Mutations in a minibinder against a Streptomyces DUF3291 protein

The surface covered by this 77-residue minibinder combined an N-terminal strand, whose backbone was available for pairing, with neighbouring helices bearing aromatic and basic side chains. It belonged to a DUF3291 domain-containing protein from Streptomyces.

Target sequence: MRQTIVRSPWQPGPRTGTSDGPALVSVTDFTADTFRQSWSVALAGLRLRRTWPVTPGAIGLWLWADPMRRRSGSVSVWTDEERLGEFIGRSDHVQIMRAHRGRGLLRSTAWESERFDMAGAWAHAHRFITEEHS

Starting binder: SVELPFEVEVRDGDRSIIYRVRARLDDRGAVVSVSHLSPEQQEYLRRALARMRGLEPEVVALPFRILVARVAHEDFN

Co-folded model of the target and the binder:
């Protein structure tokens, strides 16, 4: 069965120049109940991406979508868990979560690495995105 | 406006093909144009859009306008 995965270009954050050190990678995967909600989430992600150059602790970001399956999400890379937590609590992110609460299923994963490897991070995220959903 | 290279991965069983699609974004982050796609990319995406036929076209079609042969005919603002 054919599957289409769309990936945005890498969007650097303010800490991209320190990317060879320890990093936390976070992957989100939202399956919307309708195509309208799926599009709404994808647009919200594109608007959040515009803030990435000034997002504290961010190393970078990809956005991804599987439009035919109403799925979309992010792969975000952080210097540490505290900075990810601050982003999750940021008012614009909270508003997006509230707007889509009860309108789909969210799953996520995160892992730390001692040295950030961009290609490796995507490969790991890609396995999560493409694996074990029936 | 800025033009960015998106990657579109098409998976079919054990095979995977990656297409590079350039899309122009406005100052709000919305896609306003897409560069030419190869004939293979156009055919695959045309088939994908056909499977979505009968759904809310404006909502469903807009992400594919970013990634497929849908060309925004004009900049918005």

All structures, and all verdicts on whether binding rose, fell or held, were computed rather than measured. At the start, the binder's first strand paired with target Gln3, Ile5 and Arg7, while its second helix rested against target Arg36 and Trp39. Each trial made one mutation in the parent sequence, meaning the best binder so far.

The first trial, Val8→Ser, changed a first-strand residue that lay against target Val6. Carrying it, the design was probably a far weaker binder than the parent sequence. No reliable complex emerged, perhaps because serine is less hydrophobic and a poorer strand former than valine.

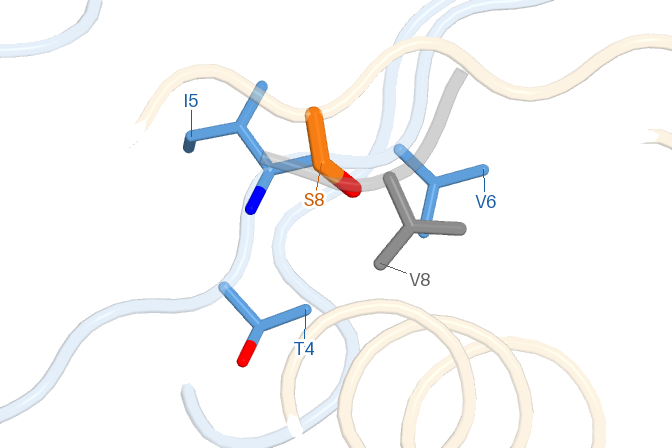
Val8→Ser near target Thr4, Ile5 and Val6, with the old side chain gray, the new one orange and target residues blue. These views use one predicted model apiece and draw its polar contacts as dashes; a bond that most other predictions lack is treated as absent in the text.

Leu55→Lys altered a loop residue with no lasting target contact. In a word, the prediction was worse, and by a wide margin. The binder had no dependable placement, possibly because a charge disturbed hydrophobic packing within its own fold.

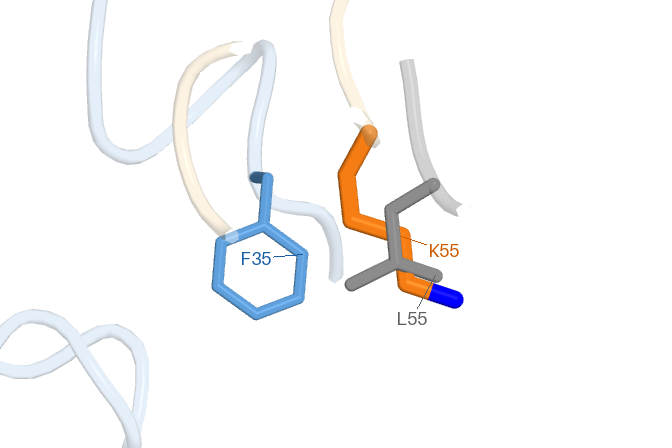
Leu55→Lys with target Phe35.

Ala48→Gly removed a first-helix methyl group that did not engage the target. After this mutation, predicted affinity was about the same. Glycine made no steady contact either, and the helix apparently tolerated its flexibility. The parent sequence kept alanine.

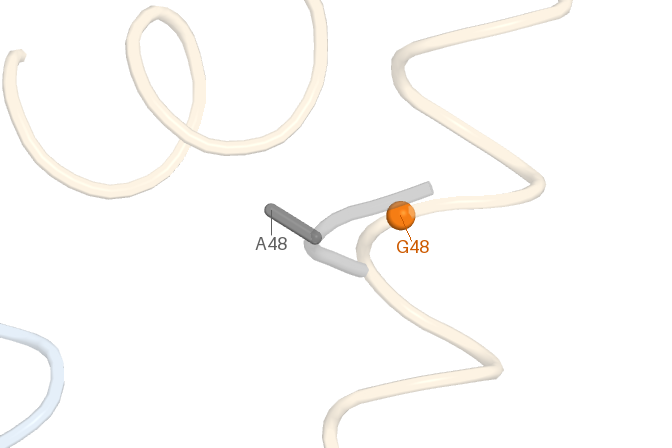
Ala48→Gly, with no target residue close enough to draw.

Glu7→Lys reversed the charge of a first-strand residue that held target Arg7 through both backbone hydrogen bonding and a salt bridge. It was expected to weaken binding greatly. No convincing binding mode remained, plausibly because attraction to the arginine had become repulsion.

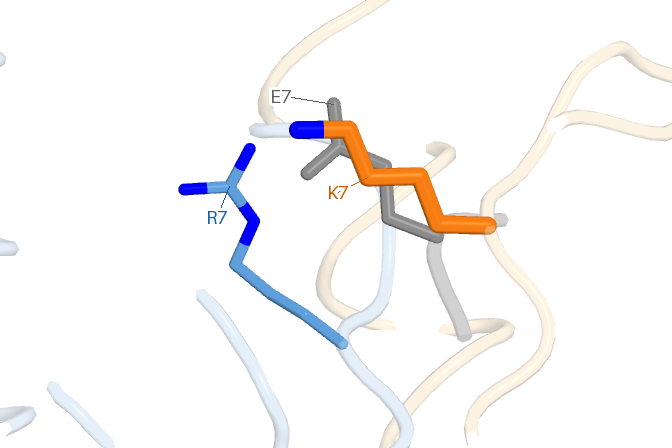
Glu7→Lys beside target Arg7.

Arg11→Gln replaced a first-strand residue that hydrogen-bonded to target Gln3, through the backbone and beyond it, and leaned on target Thr130. In silico, it lowered affinity sharply. The complex became uncertain, suggesting that a polar amide could not substitute for arginine's reach or charge.

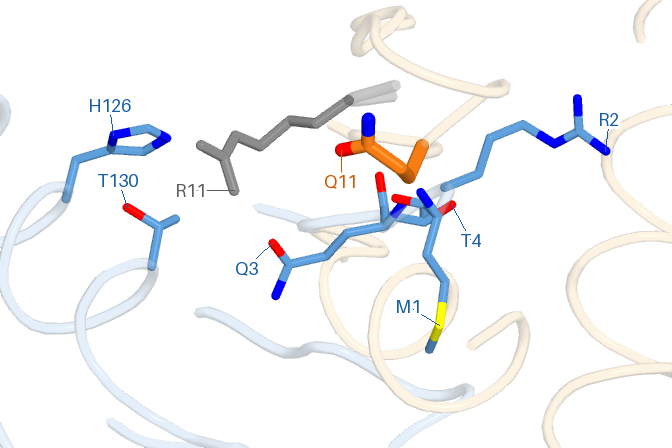
Arg11→Gln near target Gln3, His126 and Thr130.

Leu4→Lys changed an early first-strand residue that touched target Pro9. The computed result was much weaker binding, with no well-defined complex. Lysine was probably a poor partner for the nonpolar proline ring, especially on a basic surface.

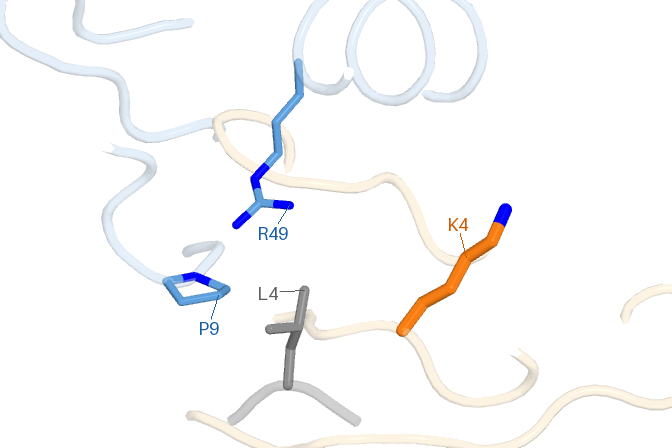
Leu4→Lys with target Pro9 and Arg49.

Glu7→Gln gave the salt-bridge partner of target Arg7 a neutral side chain of similar shape. With it, the design was predicted to bind far more weakly than the parent sequence and could not be placed reliably. Together with the lysine result, this suggested that the negative charge itself mattered.

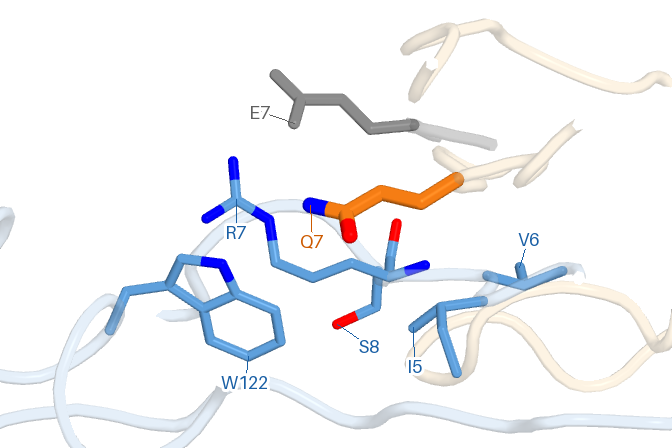
Glu7→Gln near target Ile5, Arg7 and Trp122.

Tyr44→Phe removed the hydroxyl from a first-helix residue then lacking steady target contact. The prediction could be summed up as neutral. Phenylalanine also stayed off the interface, so the hydroxyl seemed dispensable in this background. Tyrosine was retained.

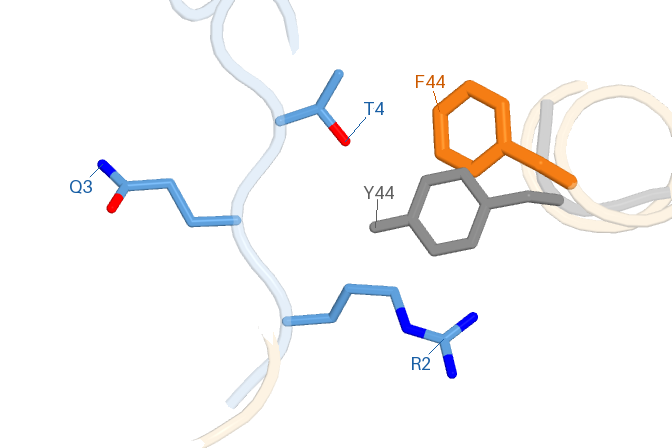
Tyr44→Phe with target Arg2, Gln3 and Thr4.

Met52→Ile changed another first-helix residue with no persistent target contact. Afterwards, modelled affinity was far lower and the binding mode unresolved. Isoleucine branches close to the backbone and may have fitted the fold less well than flexible methionine.

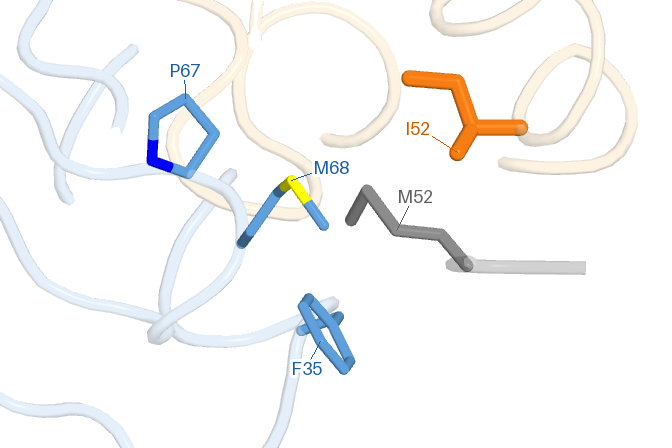
Met52→Ile near target Phe35, Pro67 and Met68.

Ala50→Leu enlarged a first-helix side chain lying away from the target. It was expected to improve binding and entered the parent sequence. Leucine made no steady contact itself, but the binder shifted, bringing its Leu4, Arg11 and Leu25 against target Arg49, His126 and Trp39, respectively. The benefit was probably indirect, perhaps through altered internal packing.

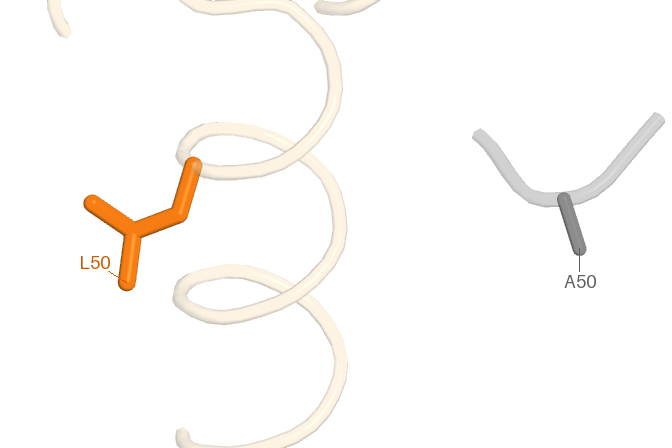
Ala50→Leu, with no target residue within drawing range.

Leu25→Asp changed a second-strand residue that now nestled against target Trp39 and Leu46. In silico, affinity fell steeply, and no trustworthy complex formed. Burying a carboxylate against these nonpolar side chains was probably costly.

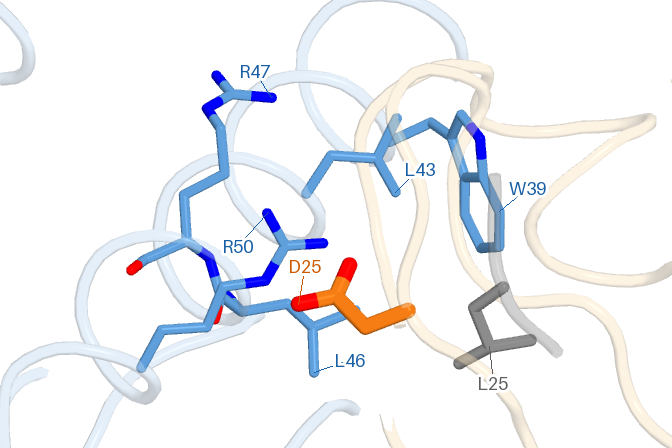
Leu25→Asp near target Trp39, Leu43 and Leu46.

Gly13→Leu added bulk to a loop residue that only grazed target Met1. The calculation gave far weaker binding and no settled placement. The turn after the first strand may have needed backbone angles that glycine adopts easily and leucine does not.

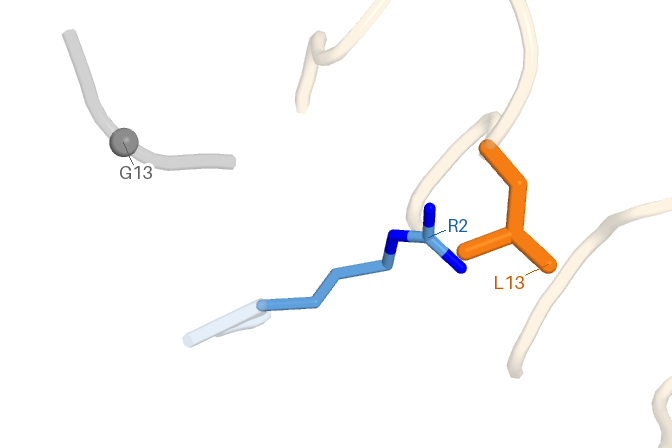
Gly13→Leu beside target Arg2.

Glu58→Pro altered a second-helix residue resting on target Phe35 and Arg36. Carrying proline, the design was predicted to be a weaker binder than the parent sequence. Proline kept neither contact, and the binder moved, separating its Leu4 from target Arg49 and its Leu25 from target Trp39. Losing a long acidic side chain near arginine may have been responsible.

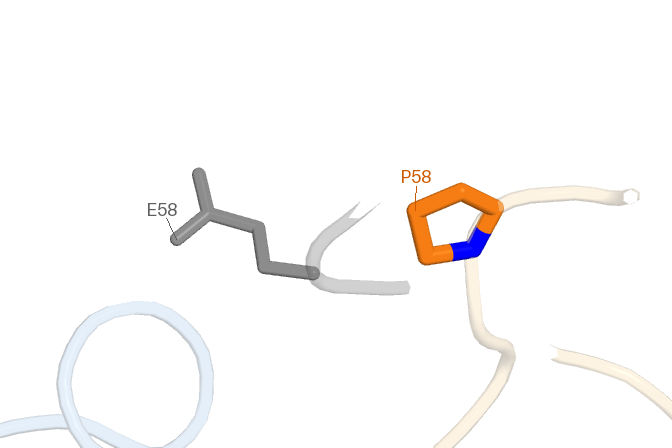
Glu58→Pro, with no target residue near enough to show.

Ala61→Val enlarged a second-helix residue that had no regular target partner. The computed verdict, in short, was much worse. No clear binding mode survived, perhaps because valine favors helices less than alanine and crowded its neighbours.

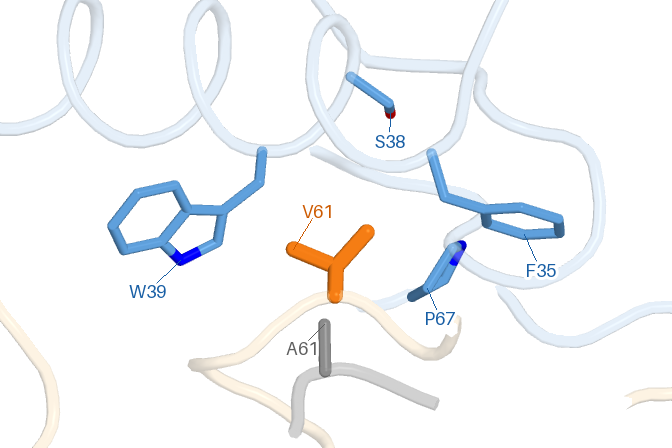
Ala61→Val near target Phe35, Ser38, Trp39 and Pro67.

Glu58→Asp shortened the side chain touching target Phe35 and Arg36 while preserving its charge. After the mutation, predicted affinity was lower. Aspartate touched Arg36 and formed a salt bridge with it, but lost Phe35. As the binder shifted, its Phe64 met target Pro67 and its Leu25 left target Trp39. As with proline, glutamate's reach seemed to be missed, and a new salt bridge did not compensate.

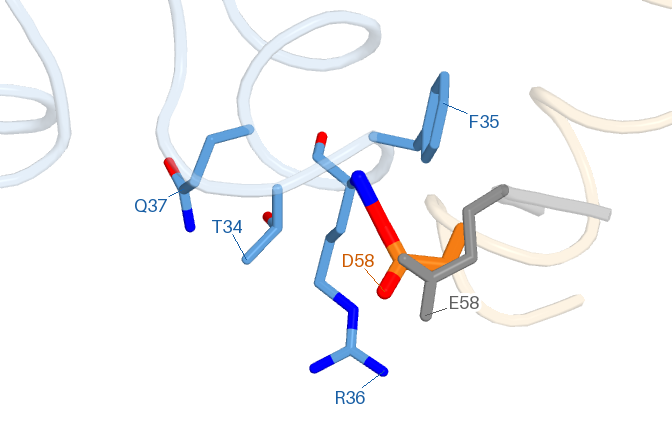
Glu58→Asp with target Phe35 and Arg36.

Gln41→Leu replaced a polar first-helix residue that had no stable target contact. It was expected to strengthen binding and joined Leu50 in the parent sequence. Leu41 stayed off the target, but the binder resettled: its Phe6 met target Pro9, its Tyr44 met target Arg2, and its Asp27 gained a backbone hydrogen bond with target Arg50. Binder Leu4 left target Arg49, and binder Phe6 and Val8 left target Val6. This exchange did not clearly explain the gain.

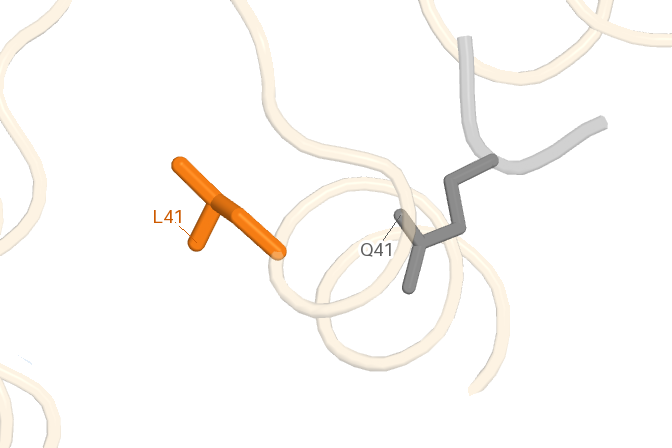
Gln41→Leu, with no target residue close enough to appear.

Arg11→Ser shortened the strand residue that hydrogen-bonded to target Gln3 and lay against target Thr130. In silico, it reduced affinity severely and left the complex ill defined. Serine, like glutamine, could in principle keep the backbone pairing, so both results pointed to arginine's long, charged side chain.

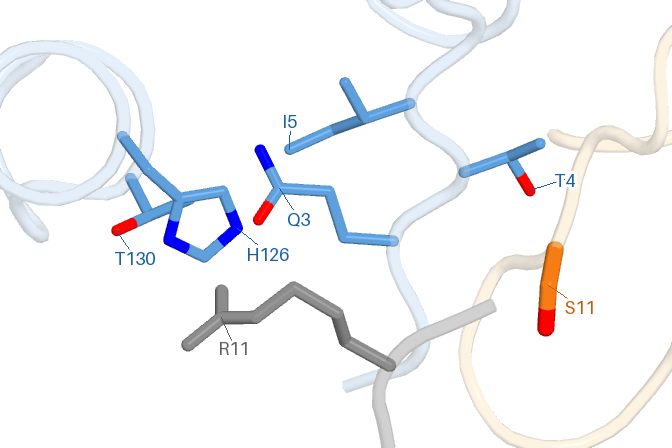
Arg11→Ser near target Gln3, His126 and Thr130.

Tyr44→Leu replaced a residue that by now touched target Arg2 and Thr4 and hydrogen-bonded to the latter. Computed binding was far weaker. Leucine retained only Arg2, and a shift pulled binder Val60 off target Trp39 and binder Phe64 off target Pro67. Phenylalanine's earlier tolerance suggested that the aromatic ring mattered, although the hydroxyl might also have contributed in this newer background.

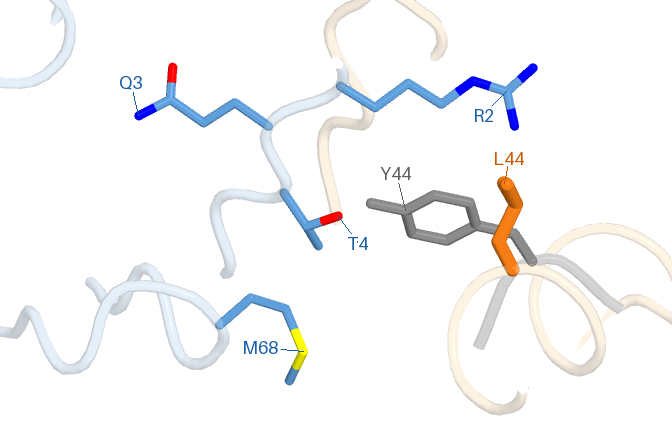
Tyr44→Leu with target Arg2, Thr4 and Met68.

Arg65→Met removed the charge from a second-helix residue lying against target Trp39. Carrying it, the design was predicted to be a far stronger binder than the parent sequence, and the mutation was kept. In the shifted complex, Met65 and binder Phe6 both met target Val6, binder Val10 reached target Arg2, and binder Ile66 settled on Trp39. Binder Leu4 and Phe6 left target Pro9, and Phe6 also left target Ser8. A flexible nonpolar side chain probably suited burial beside valine better than arginine could.

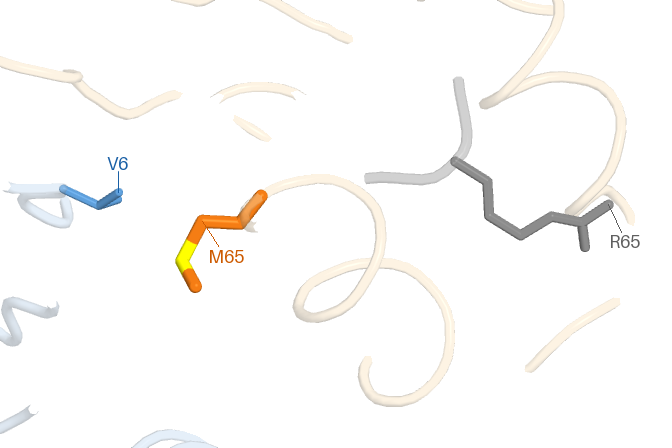
Arg65→Met beside target Val6.

The best design overall combined Ala50→Leu, Gln41→Leu and Arg65→Met. It was predicted to bind far better than the starting binder, with a confidently modelled interface.

Final binder: SVELPFEVEVRDGDRSIIYRVRARLDDRGAVVSVSHLSPELQEYLRRALLRMRGLEPEVVALPFMILVARVAHEDFN

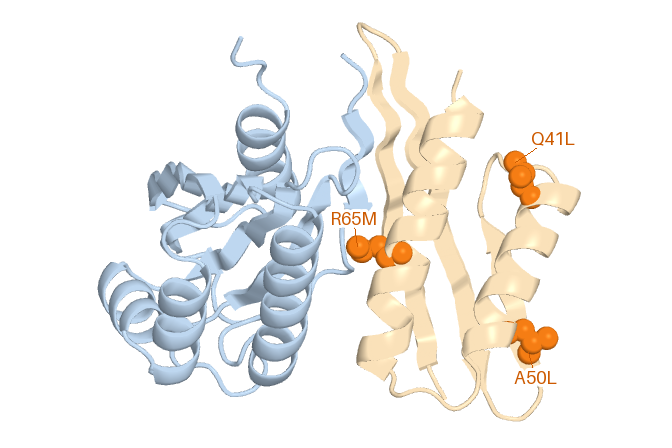
The final complex, with the target pale blue, the binder pale orange and side chains differing from the start as orange spheres.

The predictions favored a binder strand whose Glu7, Glu9 and Arg11 paired with the backbone of target Arg7, Ile5 and Gln3. They preferred an acid at position 7 and arginine at 11, where the side chain lay against target His126 and Thr130. Binder Glu9 also hydrogen-bonded to His126, and binder Asp12 formed a salt bridge with target Arg2, though neither was varied.

Alongside that strand, they favored a largely nonpolar helix face, with Met65 on target Val6 and the untested Leu62, Pro63, Ile66 and Ala69 covering the target from Trp39 and Leu43 across to Pro67. Further along, binder His73, also untested, hydrogen-bonded to target Arg2 and Thr4. Glutamate was preferred to aspartate or proline at binder position 58 and ended up paired with target Arg47. Leucines at 41 and 50 appeared to help indirectly.

In the backgrounds tried, the predictions disfavored polar or charged replacements for binder Leu4, Val8, Leu25 and Leu55, loss of the ring at 44, leucine in place of Gly13, and beta-branched residues at helical positions 52 and 61. A position's lack of target contact did not make it safe to change.